Nanobody substitutions against a putative pterin-4-alpha-carbinolamine dehydratase

The binder covers the C-terminal helix of a bacterial putative pterin-4-alpha-carbinolamine dehydratase, along with parts of the neighboring helices, loops and a strand. This surface mixes aromatic and aliphatic side chains with charged groups and accessible backbone.

Target sequence: MGRPGEGDGQEDAVARGLGAHDPALVPAVSQLEDTEITAELARTPGWKRSGQAIERLYRFRDFQEAMVFVNWVAAIAERANHHPDVTIRYNEVTISVWTHSDGGLTAKDFTLARWIDAL

Starting nanobody (VHH) sequence: EVQVVESGGGLVQPGGSLRLSCAASGFTDSIIDLSMAWYRQAPGNQHERVAIISLFGRIDYRDSVKGRFTISRDNAKNTGYLQMNSLKSEDTAVYYCATFVYGLDPSGRPRPYWGQGTQVTVSS

This is the structural model for those sequences.
Amino acid sequence: MGRPGEGDGQEDAVARGLGAHDPALVPAVSQLEDTEITAELARTPGWKRSGQAIERLYRFRDFQEAMVFVNWVAAIAERANHHPDVTIRYNEVTISVWTHSDGGLTAKDFTLARWIDAL
Amino acid sequence: EVQVVESGGGLVQPGGSLRLSCAASGFTDSIIDLSMAWYRQAPGNQHERVAIISLFGRIDYRDSVKGRFTISRDNAKNTGYLQMNSLKSEDTAVYYCATFVYGLDPSGRPRPYWGQGTQVTVSS
């Protein structure tokens, strides 16, 4: 893809200077098959499958930095209308994402993971 | 409009080095919202993330490039870099830079901006 297709061509419209963004490519409406999950994990190293979810642990220097990160995650989740489970243990934050209405993983989960990874 | 342009690709022999650059322009804020990831895709394969330097400065690498590749950025120039050393034939791919911007989309969603890609070919 020389383009923002990002296996996820998942924006409202953009092209192709940026790749294939296409609503028809939005698998977010259905559970991903195992091969699709493997491909998505290749785009999100550091995340691992855990039960029905993907999870990643982030460590920070102190509680204040962890809370700054969590507040950014919250803002992203609200705007995406897709919300992770967040566990905060002092300077460690575990983010767990899955699509409850579908009972498993969808493209939305990996899209959110990629946005969180870029924080 | 935000634009992302990669450069620095080329043909090298195994064991060689290349330095890719990712120049981003068109931001309303030049520093605070820039994070950068490098992806690559070989023909017939899925995109894979090679390295990321995040908004808050975290750096992650794919295991297969750890120790050989180094990601960095110069926020004053809105430019990121991928230094690729000890290149192997398996590193042959089109390399794409993606920048994630958290305040420029009017809808509020973070949105990645991709370049057109730069070819890296490692052949003996």
């Amino acid at each position: 893809m020389g383009r923002p297709g990002e296996g996820d061509g998942q924006e409202d419209a953009v092209a192709r200077g940026l790749g294939a963004h296409d609503p028809a490519l939005v698998p977010a409406v259905s559970q991903l098959e195992d091969t699709e999950i493997t491909a998505e994990l290749a785009r999100t190293p550091g995340w691992k499958r855990s039960g029905q979810a993907i999870e990643r642990l982030y460590r920070f220097r102190d509680f204040q930095e962890a809370m700054v990160f969590v507040n950014w995650v919250a803002a992203i989740a609200e705007r995406a209308n897709h919300h992770p489970d967040v566990t905060i243990r002092y300077n460690e934050v575990t983010i767990s994402v899955w699509t409850h209405s579908d009972g498993g993983l969808t493209a939305k989960d990996f899209t959110l993971a990629r946005w969180i990874d870029a924080l | 409009e935000v634009q992302v342009v990669e450069s620095g690709g080329g043909l090298v022999q195994p064991g060689g080095s290349l330095r890719l650059s990712c120049a981003a322009s068109g931001f309303t804020d030049s520093i605070i919202d820039l994070s950068m990831a490098w992806y690559r895709q070989a023909p017939g394969n899925q995109h894979e993330r090679v390295a990321i330097i995040s908004l808050f400065g975290r750096i992650d690498y794919r295991d297969s490039v750890k120790g050989r590749f180094t990601i960095s950025r110069d926020n004053a120039k809105n430019t990121g870099y991928l230094q690729m050393n000890s290149l192997k034939s398996e590193d042959t791919a089109v390399y794409y830079c993606a920048t994630f911007v958290y305040g420029l989309d009017p809808s509020g969603r973070p949105r990645p901006y991709w370049g057109q890609g730069t070819q890296v070919t490692v052949s003996s």

Numbering runs sequentially along each chain, without an antibody scheme. All structures and outcomes here come from computational prediction, and none is measured in an assay. Each candidate is built on and compared with the baseline, the best design so far.

1. Mutant: Ser35Thr/Gly108Lys; predicted classification: strongly affinity-reducing. In the baseline, CDR1 Ser35 rests against target Ala118 and hydrogen-bonds to its backbone, while the backbone of CDR3 Gly108 bonds to target Arg79. The candidate has no reliable modelled placement. An added methyl may crowd Ala118, or lysine may repel Arg79, but the two effects cannot be separated. The starting design remains the baseline.

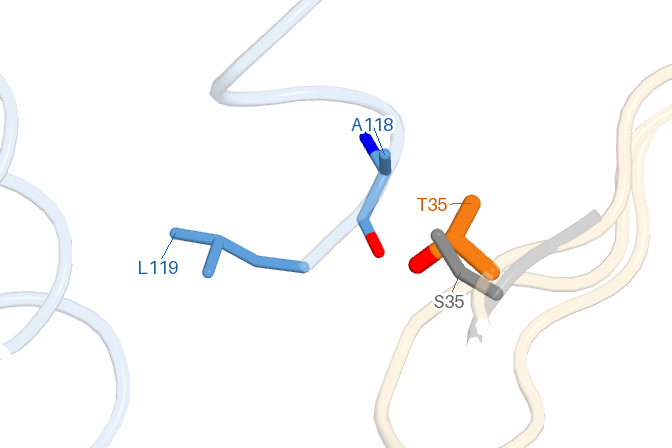
Ser35Thr overlaid on the earlier pose near target Ala118 and Leu119, with the old side chain gray, the new one orange and target residues blue. Only one of the repeated predictions is pictured each time, with dashes for its possible hydrogen bonds; the description keeps to bonds found in a majority of the models.

2. Computationally, the binder carrying Tyr102Ile binds much less favorably than the baseline. CDR3 Tyr102 lies against target Trp72, Ile76, Ala118 and Leu119 and hydrogen-bonds to the backbone of Trp115. With isoleucine, no convincing complex forms. A short side chain that branches close to the backbone probably fits this hydrophobic patch poorly. Tyr102 stays.

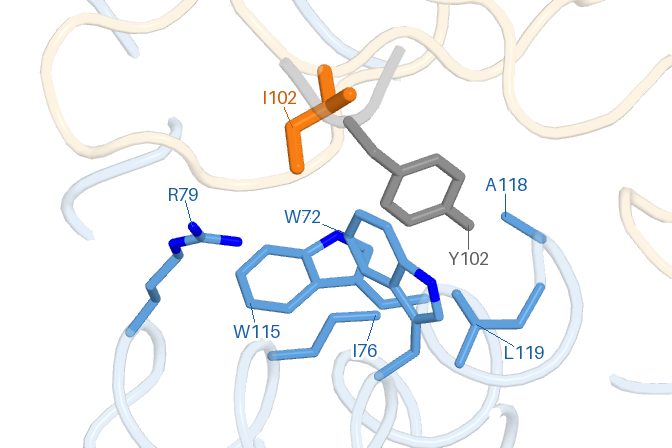
Tyr102Ile among target Trp72, Ile76, Trp115, Ala118 and Leu119.

3. In terms of predicted binding, Phe100Tyr/Pro112Ser is an improvement over the baseline. In CDR3, Tyr100 keeps phenylalanine's contacts with target Trp115 and Ala118, and Ser112, like the proline, only grazes the target. The binder shifts, bringing its Ile32 and Leu34 onto target Trp72, while its Ser35 and Tyr102 lose hydrogen bonds to the target backbone. Neither substitution can be credited alone, and both carry forward.

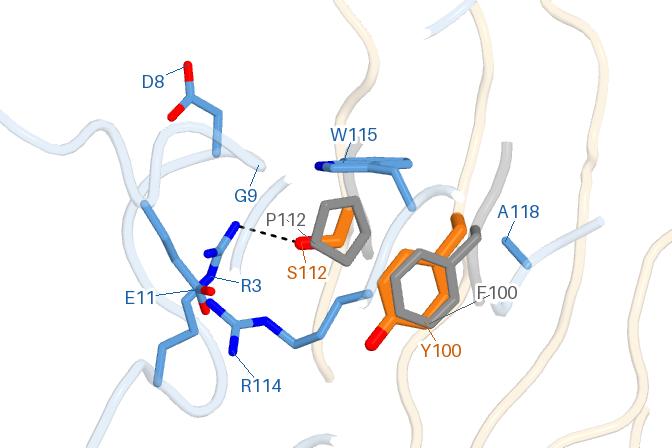
Phe100Tyr/Pro112Ser with target Asp8, Gly9, Glu11, Trp115 and Ala118.

4. Ser112Asp is predicted to make the binder neither tighter nor looser than the baseline. Ser112 only brushes the target's N-terminal stretch and Trp115, and aspartate finds no lasting partner. Binder Ser35 and Tyr102 recover their hydrogen bonds as Ile32 and Leu34 leave the target, an exchange that may roughly balance. The baseline keeps Ser112.

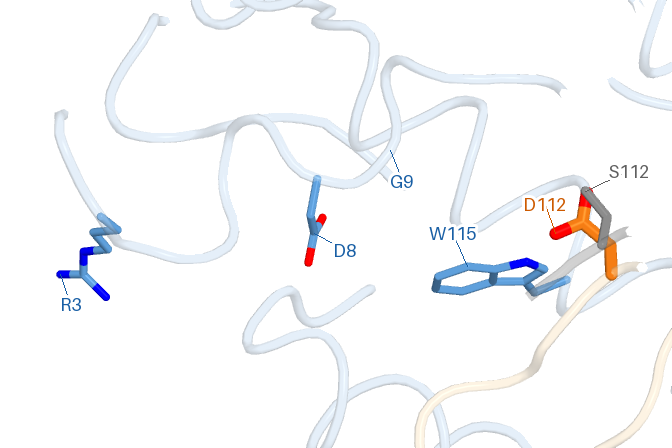
Ser112Asp with target Arg3, Asp8, Gly9 and Trp115.

5. Leu55Lys gives a poorer predicted binder than the baseline. CDR2 Leu55 sits against target Trp72 and Leu119 and shares a backbone-to-backbone hydrogen bond with Ala118. In the shifted pose, lysine holds none of these contacts, although binder Phe56 reaches target Phe60 and Glu65. The cost plausibly comes from position 55 disengaging in this candidate. The substitution is set aside.

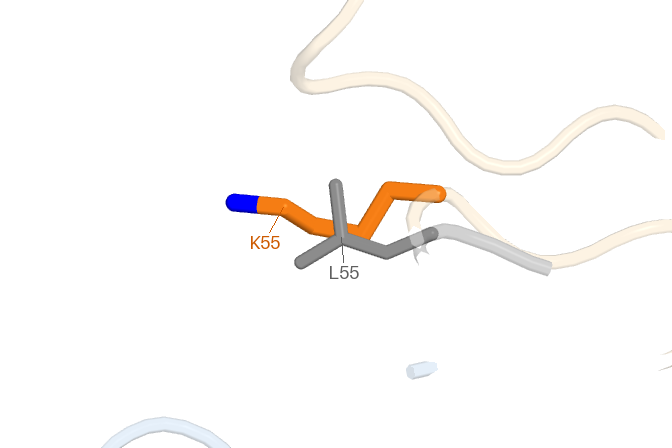
Leu55Lys with the old binder overlaid on the new pose and no target residue close enough to draw.

6. With Pro110Leu, the binder is expected to bind more tightly. Both residues at this CDR3 position contact target Arg79 and Trp115, but leucine is larger and frees the backbone from proline's ring, which may let the loop settle better. As the pose adjusts, binder Tyr102 gains packing and a hydrogen bond with Trp115 and Ile52 meets target Ala118, while binder Ile32 and Leu34 lose contact. Leu110 joins the baseline.

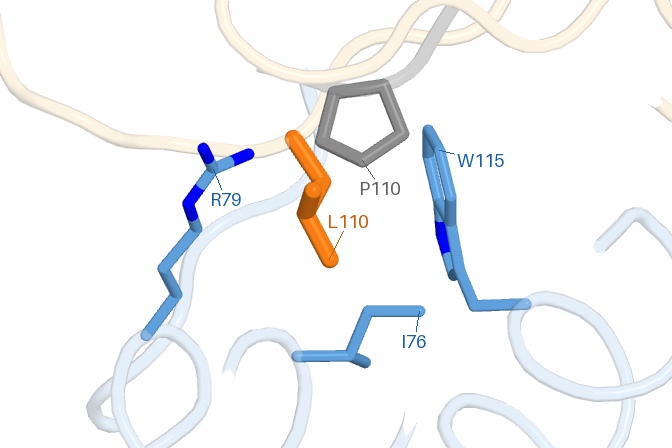
Pro110Leu beside target Ile76, Arg79 and Trp115.

7. Mutant: Ser54Arg; predicted classification: strongly affinity-reducing. CDR2 Ser54 tucks against the target's last residues, Ala118 and Leu119, and hydrogen-bonds to the Leu119 backbone. The arginine variant cannot be placed with confidence. There is probably room here for a small hydroxyl side chain but not for a long, charged one. Ser54 stays.

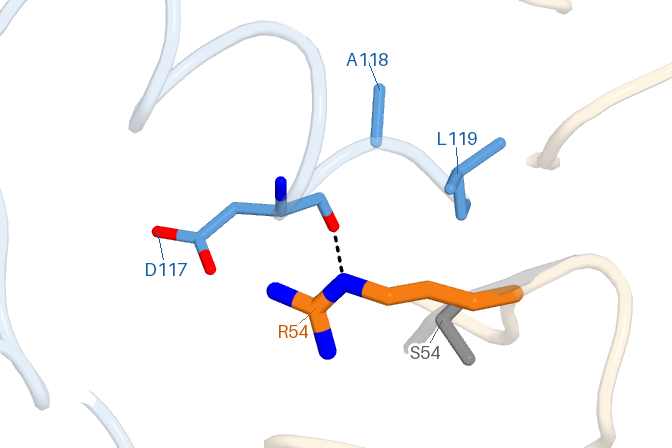
Ser54Arg beside target Asp117, Ala118 and Leu119.

8. Computationally, the binder carrying Asp60Trp/Gly108Asn compares very unfavorably with the baseline. CDR2 Asp60 forms a salt bridge with target Arg56, while binder Gly108 only skims target Arg79. No dependable pose emerges for the candidate. Tryptophan cannot supply the bridging charge, and asparagine may restrict a loop shape that glycine allows, so either could be responsible. Neither is kept.

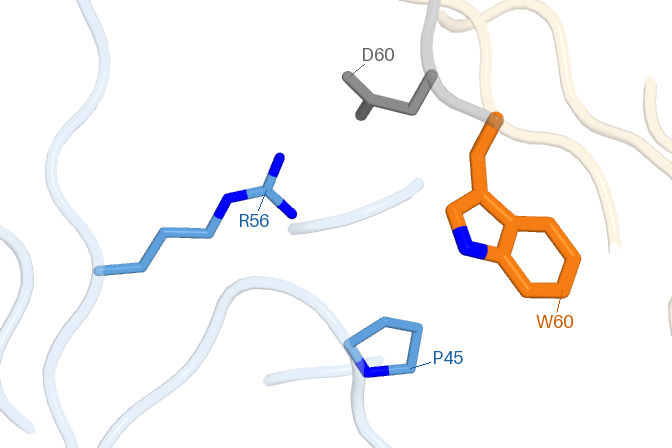
Asp60Trp near target Pro45 and Arg56.

9. In terms of predicted binding, Ser54Tyr/Tyr100His/Gly103Thr is a large step backward. In the baseline, Ser54 bonds to the target's C-terminal backbone, Tyr100 covers target Trp115 and Ala118, and Gly103 lightly touches target Arg79. The new arrangement is too uncertain to read. Bulk at position 54 would fit the Ser54Arg result, though the other substitutions may contribute. The baseline is unchanged.

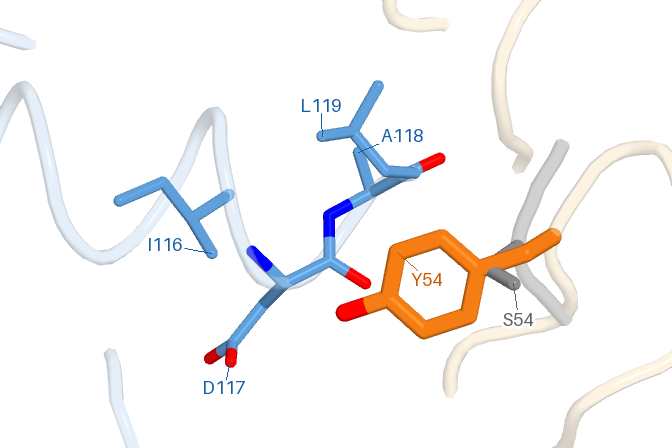
Ser54Tyr overlaid on the earlier pose beside target Ile116, Asp117, Ala118 and Leu119.

10. Leu55Lys/Gly103Lys/Ser112Asp is predicted to make a tighter binder than the baseline. The pose shifts, and Asp112 forms a backbone-to-backbone hydrogen bond with target His21. Lys55 preserves leucine's contacts, presumably laying its aliphatic stem on target Trp72 and Leu119, while Lys103 has no stable partner. Binder His47 and Tyr100 gain contact with target Arg43 and Arg114, respectively. On an earlier baseline, Leu55Lys alone is unfavorable and Ser112Asp neutral, so context appears to matter and the source of the gain is unresolved. All three carry forward.

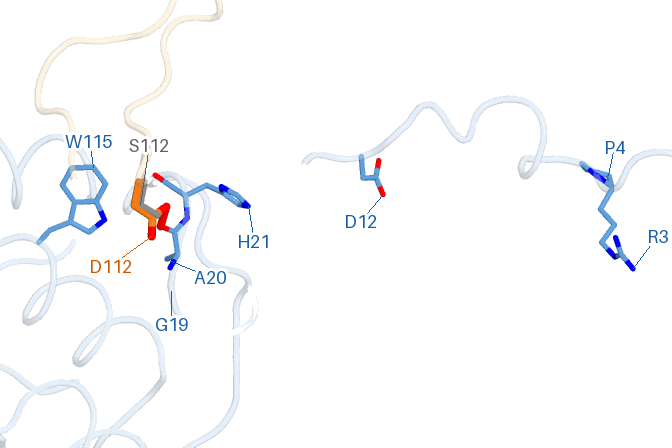
Ser112Asp with target Arg3, Gly19, Ala20, His21 and Trp115.

11. Tyr100Phe gives a binder predicted to be on par with the baseline. Either ring lies against target Arg114, Trp115 and Ala118, suggesting that aromatic packing matters more than the hydroxyl in this setting. The baseline retains Tyr100.

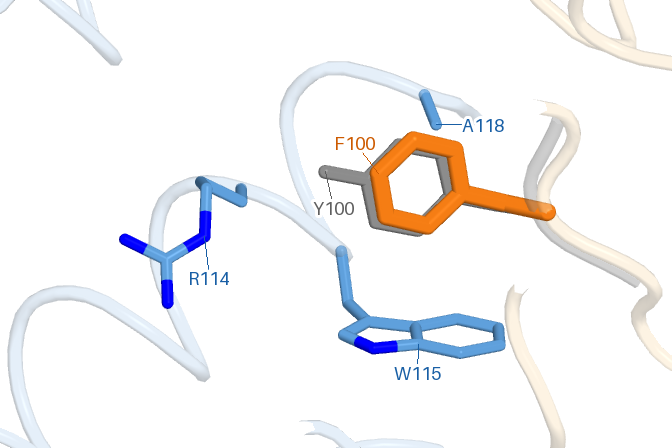
Tyr100Phe against target Arg114, Trp115 and Ala118.

12. With Tyr102Met, the binder is expected to bind about as tightly. Methionine keeps contact with target Trp115, Ala118 and Leu119 but gives up Trp72, Ile76 and tyrosine's hydrogen bonds. Binder Leu104 now meets Trp72 and Ser35 bonds to the Ala118 backbone, perhaps compensating. A flexible, unbranched chain may fit where isoleucine does not, although the baselines differ. Tyr102 is retained.

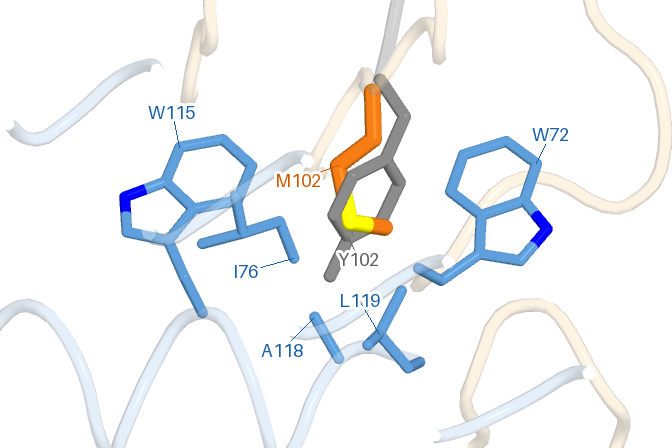
Tyr102Met among target Trp72, Ile76, Trp115, Ala118 and Leu119.

13. Mutant: Ser35Trp; predicted classification: strongly affinity-reducing. Serine sits against target Ala118, whereas the much larger tryptophan makes only glancing contact. Binder Ile52 also loses its packing against Ala118, and Tyr102 its hydrogen bond to that residue. The indole probably disrupts the close fit around the end of the helix. Ser35 stays.

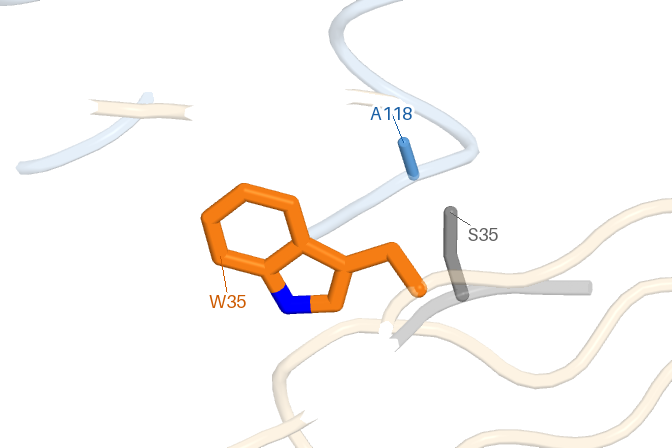
Ser35Trp near target Ala118.

14. Computationally, the binder carrying Phe56Asn binds less favorably than the baseline. CDR2 Phe56 spans target Trp72 and Leu119. Asparagine still touches Leu119 and gains a backbone-to-backbone hydrogen bond with it, but loses Trp72. The added bond apparently does not repay the loss of an aromatic ring on this hydrophobic surface. Phe56 is kept.

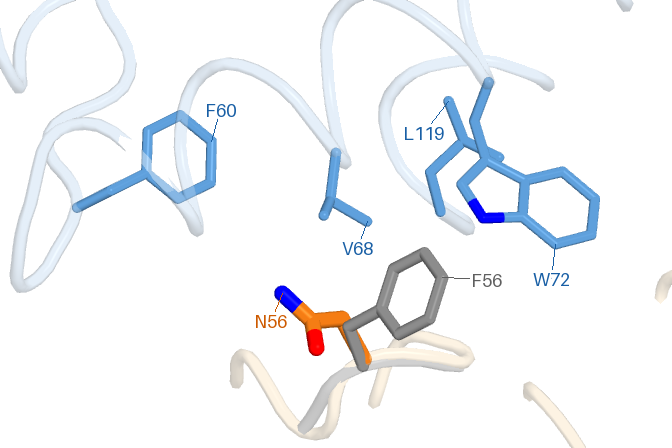
Phe56Asn with target Phe60, Val68, Trp72 and Leu119.

15. In terms of predicted binding, Leu110Arg is a step backward. Both residues contact target Arg79 and Trp115 and bond through their backbone to target Asp22. Arginine, however, loses target Pro23 and brings a positive charge close to Arg79. Repulsion and poorer nonpolar packing are both plausible causes. Leu110 remains.

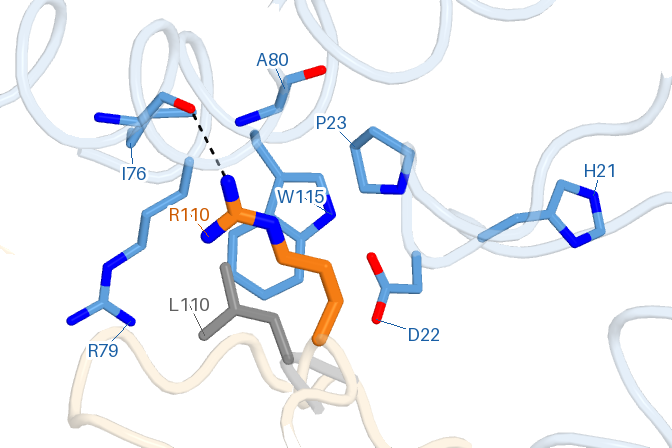
Leu110Arg with target Asp22, Pro23, Arg79 and Trp115.

16. Ser54Leu is predicted to make a far looser binder than the baseline. Leucine has no hydroxyl to offer the backbone of target Leu119, and the complex is no longer well defined. Charged, aromatic and aliphatic replacements have now all appeared in much poorer candidates, which points to a need for serine's small size, its hydrogen bond, or both. Ser54 stays.

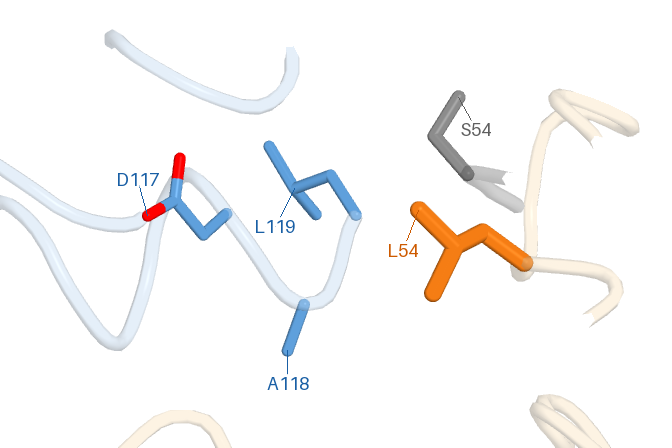
Ser54Leu beside target Asp117, Ala118 and Leu119.

17. Arg58Lys/Leu104Val gives a poorer predicted binder than the baseline. In CDR2, Lys58 still lies against target Tyr58 and near the like-charged Arg56, but lacks arginine's hydrogen bond to the backbone of target Asp117. In CDR3, position 104 trades contact with target Arg79 for Trp72. Either change could account for the decline, and neither is kept.

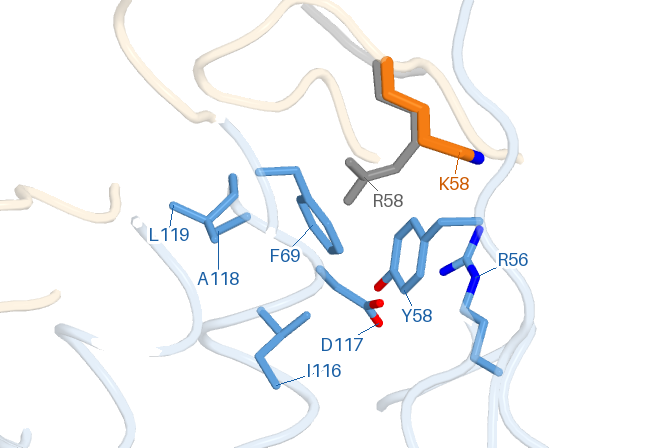
Arg58Lys with target Arg56, Tyr58 and Asp117.

18. With Arg109Phe, the binder is expected to bind about as tightly. CDR3 Arg109 touches target Leu25, whereas phenylalanine only brushes target Arg79. Elsewhere, binder Leu104 gains target Trp72 and Arg49 bonds to the backbone of target Pro45, while binder Tyr100 loses target Arg114. These changes may offset one another. The baseline keeps Arg109.

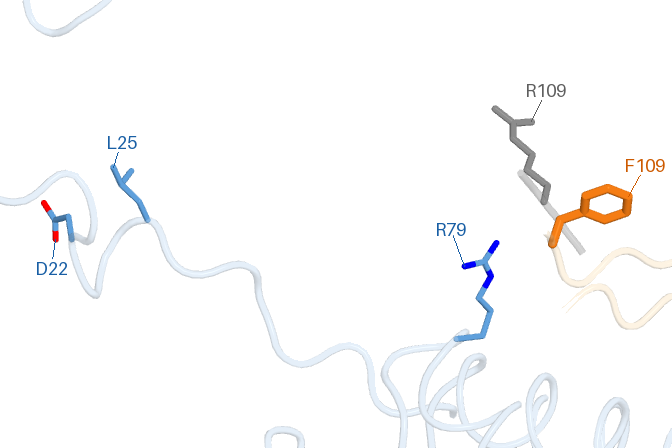
Arg109Phe with target Asp22, Leu25 and Arg79.

The best design overall is candidate 10, which differs from the start by Leu55Lys/Phe100Tyr/Gly103Lys/Pro110Leu/Pro112Asp and is predicted to bind far better.

Final sequence: EVQVVESGGGLVQPGGSLRLSCAASGFTDSIIDLSMAWYRQAPGNQHERVAIISKFGRIDYRDSVKGRFTISRDNAKNTGYLQMNSLKSEDTAVYYCATYVYKLDPSGRLRDYWGQGTQVTVSS

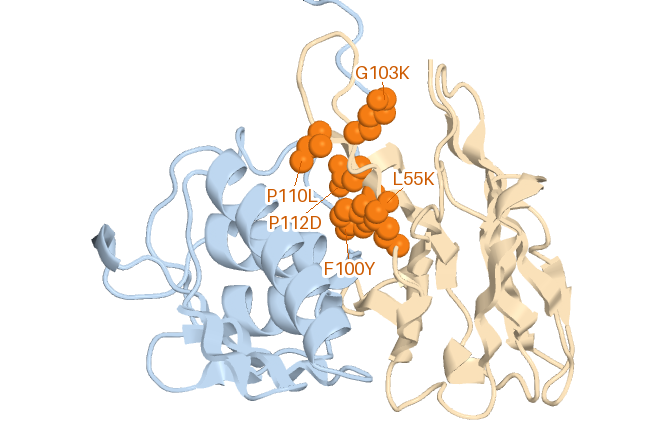
The final complex, with the target pale blue, the binder pale orange and side chains that differ from the start shown as orange spheres.

The predictions favor a binder that fits closely around the target's C-terminal Ala118 and Leu119 and covers the nearby Trp72 and Trp115. On the binder, that means small serines at 35 and 54, phenylalanine at 56, tyrosine or phenylalanine at 100, tyrosine or methionine at 102, and leucine at 110. Around this core, the favored design pairs binder Asp60 with target Arg56 and binder Arg49 with target Asp117, and Arg58 of the binder bonds to the Asp117 backbone, although none of these is tested alone. Binder positions 109 and 112 appear more permissive, and lysine at 55 is favored only alongside other substitutions.

The predictions argue against bulk at binder positions 35 and 54, isoleucine at 102, a small polar replacement for the ring at 56, and a positive charge at 110 beside target Arg79.